Student: The target is an ANR family transcriptional regulator: MAFENHDSPLYFRVAREAAQIEREGDYRRAAKVWVKACRLSRNTKNQAWSENRSDFCIAQIAREKFKEGVSHALTT

The starting nanobody, numbered sequentially along its chain, is: EVQLVESGGGVVQPGRSLRLSCAASGFLFSLMNMHWVRQAPGKGLEWIGNIRDDGSTNYNPSLKSLVTISRDDSTNTLYLQMNSLRAEDTAIYYCARSMDEDPVPDMSKFTSWGKGTLVTVSS

Structure prediction before any mutation:
């Protein structure tokens, strides 16, 4: 119970899947899988971690959209 | 950055209706459970109700007949419709998000809160 690595086996599998999708740069899908992981967690620290990763993925989409817009403006 | 911004508060006459809005940004609004909470002057927080990602709602039994919660995922907006307002409904109204699926809400687990909008019901 007090052990922060203590959570459901399904949580860890889904969190690894979300992390892999995130490493692939598919941030919208990763954000969705991080929400799923959060809902499977029994541990408030893992819930907070997974929610924060989902929010990070959404923010990363916005950052990439901004960088694409600046690059296009500079080349036209 | 996660943001929740309530609007639509103000002074209303007793017996009137009021619709509050909560504009959300910086997260997957369509996948989150969203809540309304109020705090009357000098009182604790009172949970009003929630709406889940599937559109299903749960309400505080004492308020169920007076309120309706809805969402518009295309505009990332949460709504609270309040009817037949009374002086006891004077409060700051907050929206909040939660990923917690528990049927009995634990407001200490709500991870993001708006700043609130004041509703004053003046007789």
């Amino acid at each position: 119970m007090a052990f922060e690595n203590h959570d459901s086996p399904l949580y860890f599998r889904v969190a690894r899947e979300a992390a892999q999708i995130e490493r692939e740069g598919d941030y919208r899908r990763a954000a969705k899988v991080w929400v799923k992981a959060c809902r499977l967690s029994r541990n408030t620290k893992n819930q907070a971690w997974s929610e924060n990763r989902s929010d990070f993925c959404i923010a990363q989409i916005a950052r990439e959209k901004f960088k694409e817009g600046v690059s296009h403006a500079l080349t036209t | 950055e996660v943001q929740l911004v309530e609007s639509g508060g103000g002074v209303v006459q007793p017996g009137r209706s009021l619709r509050l809005s909560c504009a959300a940004s910086g997260f997957l609004f369509s996948l989150m459970n969203m809540h309304w909470v109020r705090q009357a002057p000098g009182k604790g927080l009172e949970w009003i109700g929630n709406i889940r990602d599937d559109g299903s709602t749960n309400y505080n039994p004492s308020l169920k007949s007076l309120v309706t919660i809805s969402r518009d995922d295309s505009t990332n907006t949460l709504y609270l419709q309040m009817n037949s307002l009374r002086a006891e409904d004077t409060a700051i109204y907050y929206c909040a998000r939660s990923m917690d699926e528990d049927p009995v809400p634990d407001m200490s687990k709500f991870t993001s809160w708006g700043k609130g909008t004041l509703v004053t019901v003046s007789s």

How does it sit?

Tutor: All structures and binding outcomes here are computed predictions, not measurements. The nanobody lies against target helices. In CDR1, Leu28 rests on target Ala31, Lys32 and Ile58, while Leu31 touches target Lys32 and Val35. CDR3's Met99 covers target Val35, Cys38 and Glu51. Binder Asp53 and Glu101 pair with target Arg39, and binder Arg97 with target Glu51 and Asp55. Binder Thr111 hydrogen-bonds to that Glu51, and framework Val2 leans on that Asp55.

Student: Taking this as our template, the running best, what if binder Phe27 changes to Met and Glu101 to Trp?

Tutor: Phe27 grazes target Asp55 and Ile58; Glu101 salt-bridges target Arg39. The double mutant is predicted to bind better and becomes the template. Met27 stays peripheral, and Trp101 lies against Arg39 without the charge pair. That bridge seems dispensable, though neither mutation can be credited alone.

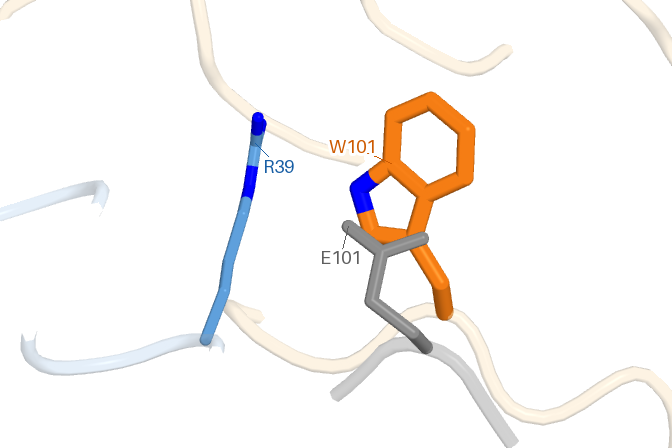
Glu101 to Trp beside target Arg39, with the old side chain gray, the new orange and the target blue. Dashes in these pictures mark polar contacts in a single prediction; only those that persist from model to model count as bonds in the text.

Student: What about Leu28 to Tyr?

Tutor: Leu28 sits among target Ala31, Lys32 and Ile58. Predicted affinity decreases sharply. Tyrosine keeps Lys32 and Ile58 but loses Ala31, perhaps because its long ring cannot settle where a branched leucine does.

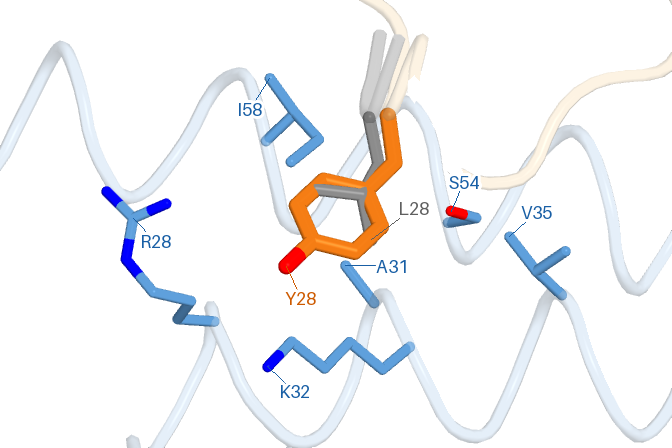
Leu28 to Tyr near target Ala31, Lys32 and Ile58.

Student: And Arg97 to Tyr?

Tutor: Arg97 bridges target Glu51 and Asp55. This step is expected to reduce affinity greatly, and no reliable pose emerges. A neutral ring probably cannot replace a positive charge between two acids.

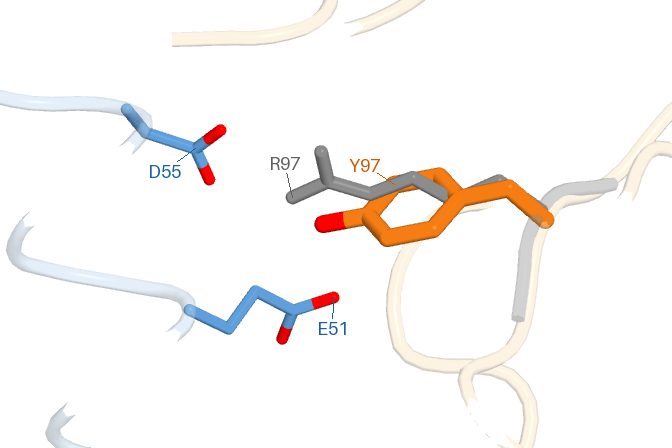
Arg97 to Tyr, overlaid on the template's pose, with target Glu51 and Asp55.

Student: Suppose we combine Gly26 to Leu with Met99 to Asp.

Tutor: Gly26, in CDR1, skims target Asp55 and Ile58; Met99 covers target Val35, Cys38 and Glu51. Computed binding goes far down, leaving the placement uncertain. Aspartate may be unwelcome beside nonpolar surface and another acid, but either mutation could be responsible.

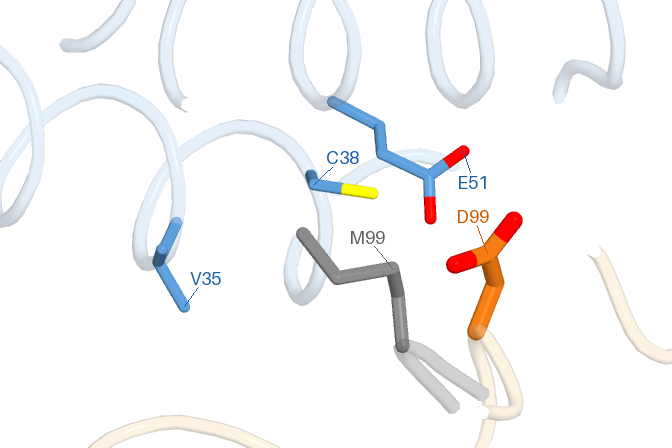
Met99 to Asp, overlaid on the template's pose, with target Val35, Cys38 and Glu51.

Student: What does Gly26 to Asn do?

Tutor: Glycine only brushes target Asp55 and Ile58. The variant is predicted to bind worse. Asparagine touches both just as lightly, so the contacts offer no explanation.

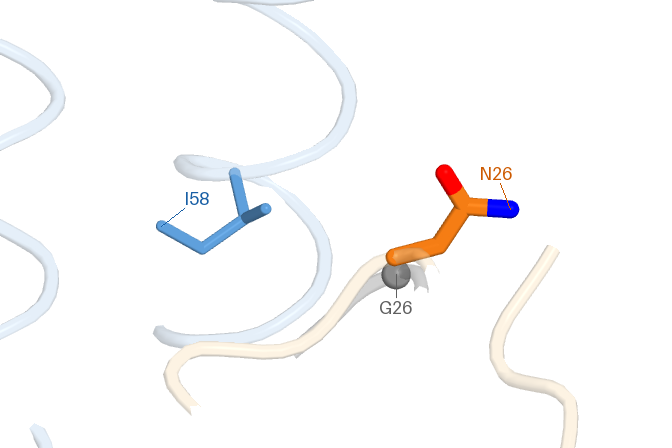
Gly26 to Asn near target Ile58.

Student: How does Leu28 to Met fare?

Tutor: Leucine meets target Ala31, Lys32 and Ile58. Predicted affinity decreases. Like tyrosine, methionine loses Ala31 and keeps the others, suggesting that shape matters here as well as hydrophobicity.

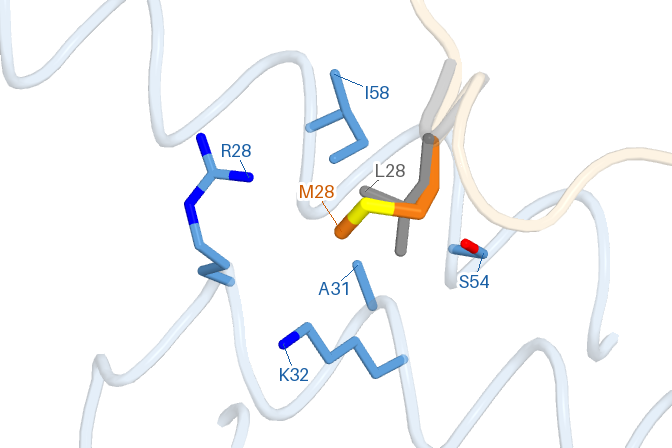
Leu28 to Met near target Ala31, Lys32 and Ile58.

Student: And Asp53 to Val with Trp101 to Asp?

Tutor: Both meet target Arg39, CDR2's Asp53 by charge and Trp101 by packing. The pair is predicted to impair binding. Asp101 gains a salt bridge, but Val53 hardly reaches Arg39, and binder Leu31 loses target Val35. Moving the charge between loops may shift the fit, though the two effects cannot be separated.

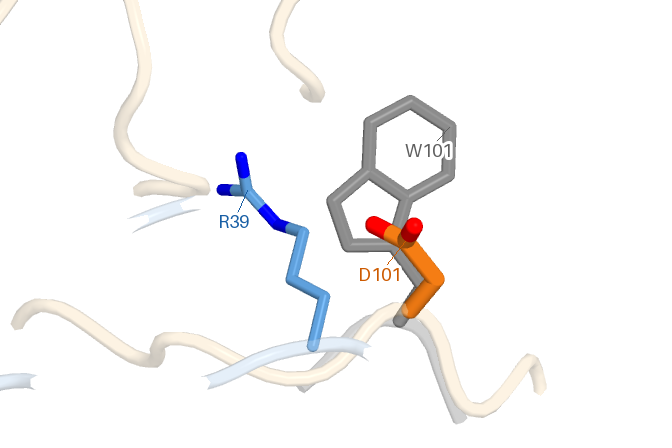
Trp101 to Asp beside target Arg39.

Student: What about Leu28 to Val plus Arg97 to Gln?

Tutor: Leu28 contacts target Ala31, Lys32 and Ile58, and Arg97 pairs with target Glu51 and Asp55. Computed binding goes down steeply, with no trustworthy arrangement. Shortening the leucine, removing the charge, or both could be the cause.

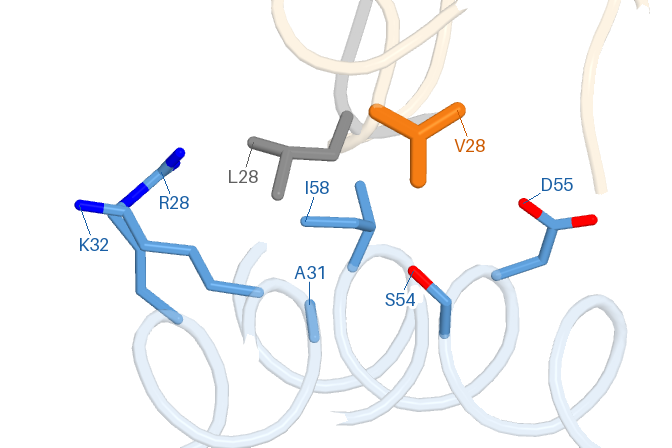
Leu28 to Val, overlaid on the template's pose, with target Ala31, Lys32 and Ile58.

Student: And Met27 to Asp with Met32 to Tyr, both in CDR1?

Tutor: Met27 skims target Asp55 and Ile58, while the template's Met32 rests on target Val35. This variant is predicted to bind much worse, and its position is unresolved. Aspartate might repel Asp55, or tyrosine might crowd Val35.

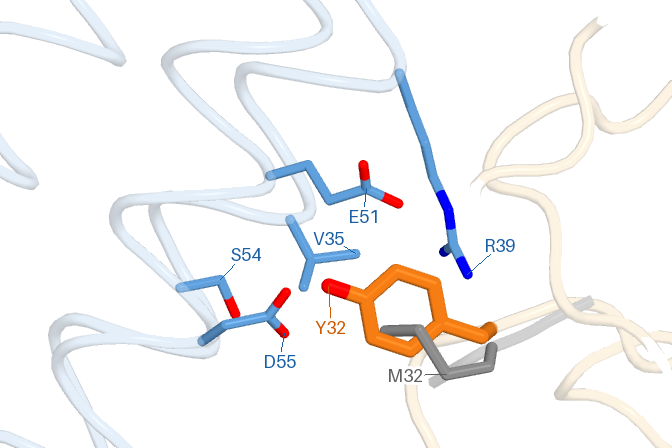
Met32 to Tyr, overlaid on the template's pose, with target Val35, Arg39 and Glu51.

Student: What happens with Leu31 to Ile?

Tutor: Leu31 touches target Lys32 and Val35, with a backbone hydrogen bond to target Arg39. Predicted affinity decreases greatly. Those contacts survive, but binder Leu28 loses target Ala31. Isoleucine branches closer to the backbone, which may nudge the loop.

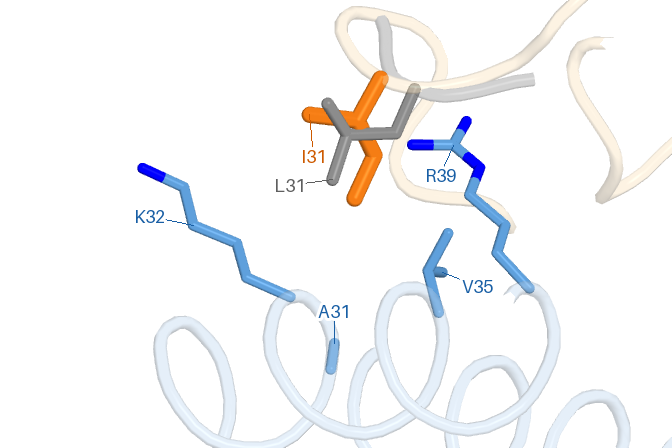
Leu31 to Ile near target Ala31, Lys32, Val35 and Arg39.

Student: And Gly26 to Lys?

Tutor: Gly26 sits at the fringe of target Asp55 and Ile58. The mutation is expected to reduce affinity. Lysine merely grazes both and forms no salt bridge, so its charge apparently gains little.

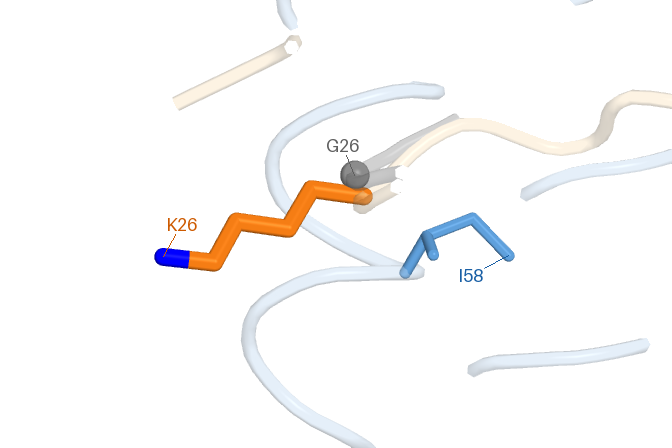
Gly26 to Lys near target Ile58.

Student: How about Leu28 to Val with Asp53 to Gly?

Tutor: Leu28 nestles against target Ala31, Lys32 and Ile58; Asp53 bridges target Arg39. Together the mutations are predicted to impair binding severely, yielding no dependable pose. Valine has less reach and glycine no charge, but their shares of the loss are unknown.

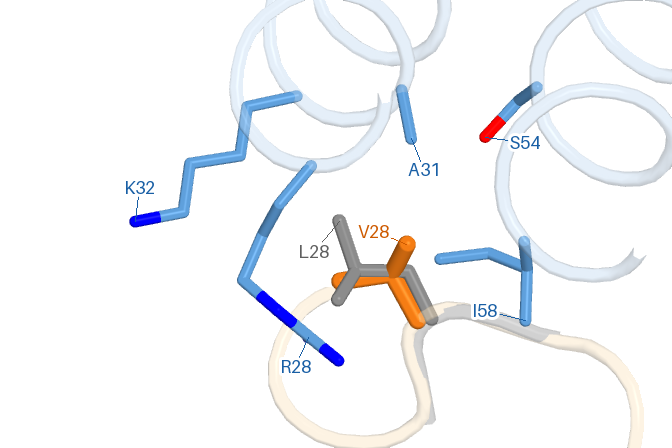
Leu28 to Val, superposed on the template's pose, near target Ala31, Lys32 and Ile58.

Student: What of Gly26 to Ser?

Tutor: Glycine has only glancing contact with target Asp55 and Ile58. Computed binding goes far down, and the nanobody cannot be placed reliably. Since serine is small, the loop may depend on backbone angles that favor glycine.

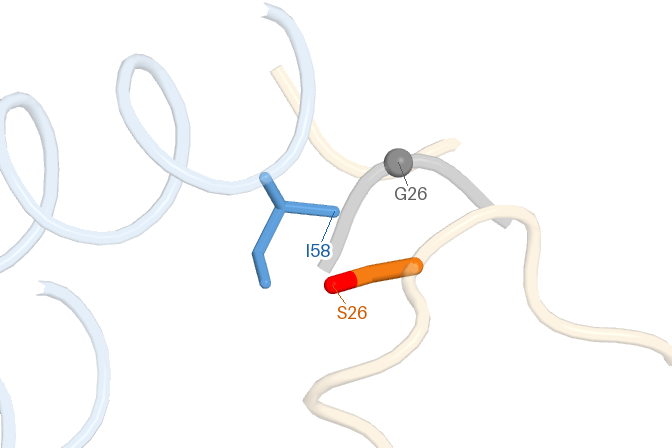
Gly26 to Ser, overlaid on the template's pose, with target Ile58.

Student: And Met99 to Tyr?

Tutor: Met99 lies across target Val35, Cys38 and Glu51. The design is predicted to bind far worse. Tyrosine touches the same residues, so contacts alone don't explain it; burying its hydroxyl may be costly.

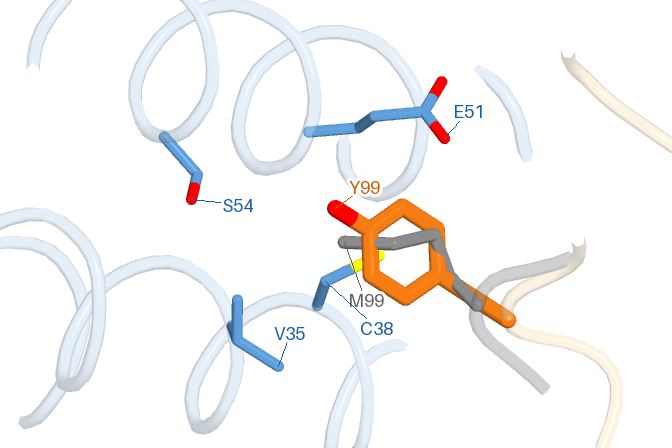
Met99 to Tyr near target Val35, Cys38, Glu51 and Ser54.

Student: What does Met27 to Lys give?

Tutor: Met27 just reaches target Asp55 and Ile58. Predicted affinity decreases steeply, with no credible pose to inspect. Methionine may support the loop's own packing, a role that charged residues fill poorly.

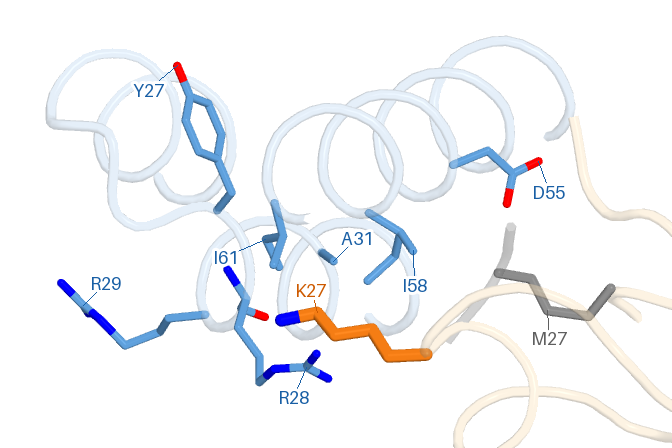
Met27 to Lys, overlaid on the template's pose, with target Arg28, Asp55 and Ile58.

Student: And Gly26 to Glu?

Tutor: Again glycine borders target Asp55 and Ile58. This is expected to reduce affinity strongly, and the arrangement is uncertain. Repulsion from Asp55 could add to the cost of losing glycine's flexibility.

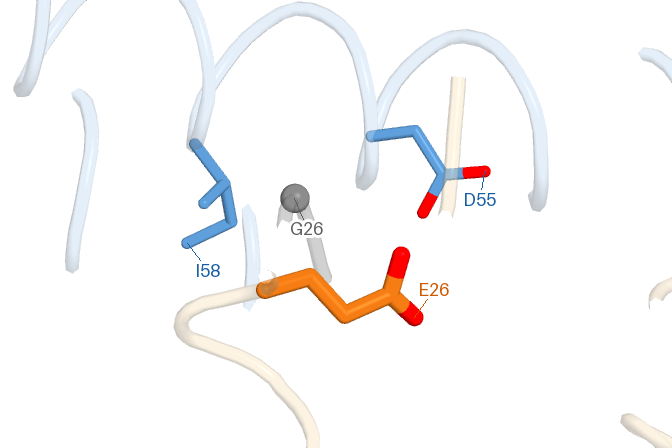
Gly26 to Glu, overlaid on the template's pose, with target Asp55 and Ile58.

Student: How does Trp101 to Gln fare?

Tutor: Trp101 leans on target Arg39. Computed binding goes up, making this the template. Glutamine also lies against Arg39, so the contacts don't show why. A smaller, neutral polar group may suit that charged neighbor better.

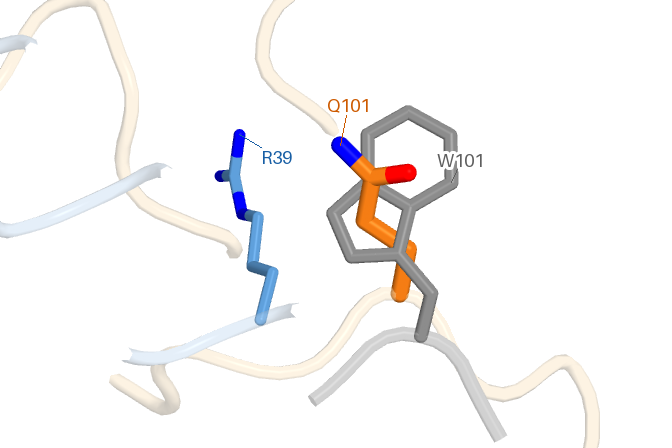
Trp101 to Gln beside target Arg39.

Student: What about Met99 to Phe?

Tutor: Here Met99 covers target Val35, Cys38 and Glu51 and makes a backbone hydrogen bond to target Arg39. Predicted affinity increases, and this becomes the template. Phenylalanine keeps all that and adds target Ser54, although binder Arg97 loses its packing and salt bridge with Glu51, and binder Thr111 its hydrogen bond. Broader coverage by a ring without tyrosine's hydroxyl plausibly outweighs those losses.

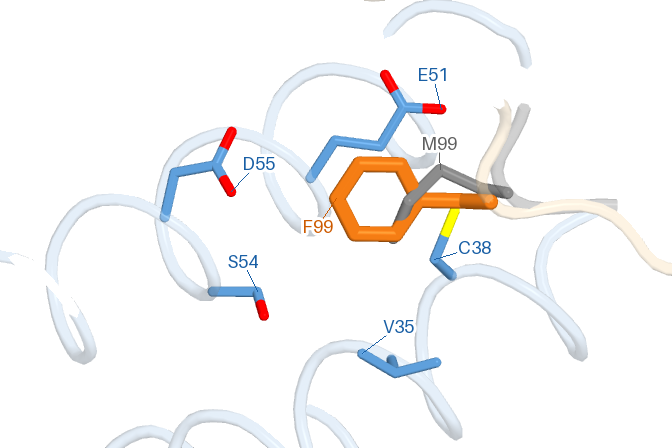
Met99 to Phe near target Val35, Cys38, Glu51 and Ser54.

Student: And Phe99 to Leu?

Tutor: Phe99 spans target Val35, Cys38, Glu51 and Ser54. The step is predicted to impair binding greatly. Leucine loses only Ser54 among these, and binder Met32 leaves Val35, while binder Arg97 and Thr111 regain their Glu51 interactions. Filling this patch seems to matter more than those polar bonds.

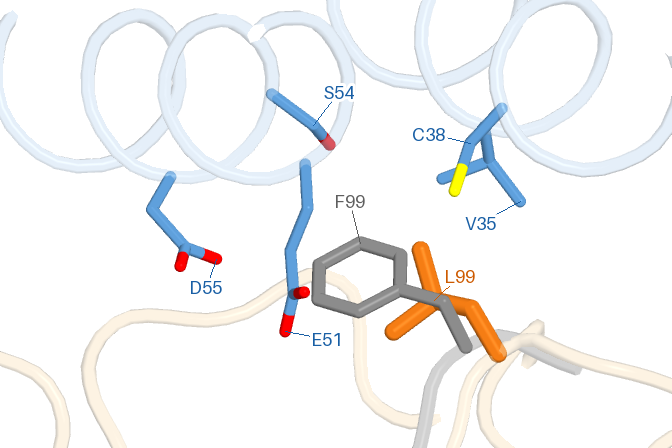
Phe99 to Leu near target Val35, Cys38, Glu51 and Ser54.

Student: Which design is best overall?

Tutor: The one carrying Phe27 to Met, Met99 to Phe and Glu101 to Gln. It is predicted to bind far better than the start, with a confidently modelled interface: EVQLVESGGGVVQPGRSLRLSCAASGMLFSLMNMHWVRQAPGKGLEWIGNIRDDGSTNYNPSLKSLVTISRDDSTNTLYLQMNSLRAEDTAIYYCARSFDQDPVPDMSKFTSWGKGTLVTVSS

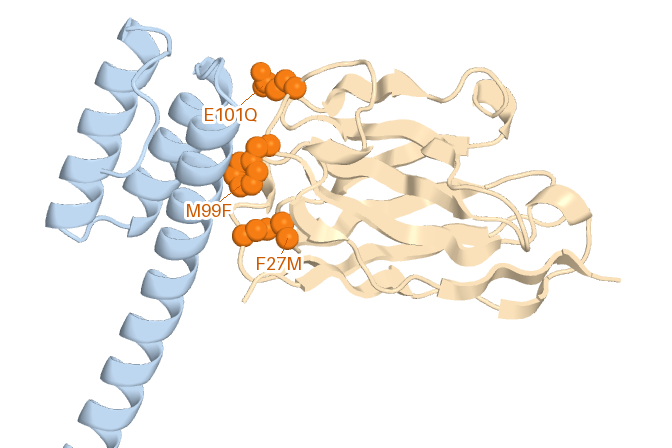
The final complex, with the target pale blue, the binder pale orange and side chains that differ from the start as orange spheres.

Student: So what does this target want?

Tutor: The predictions favor closely fitted nonpolar side chains: Phe99 across target Val35, Cys38, Glu51 and Ser54, Leu28 reaching target Ala31, and Leu31 and Met32 on target Val35. Around these, they favor Arg97 facing target Asp55, and neutral Gln101 and acidic Asp53 at target Arg39, although Asp53 is never mutated alone. They disfavor replacing binder Gly26, putting a charge at 27, reshaping either leucine, neutralizing 97, and using tyrosine or leucine at 99.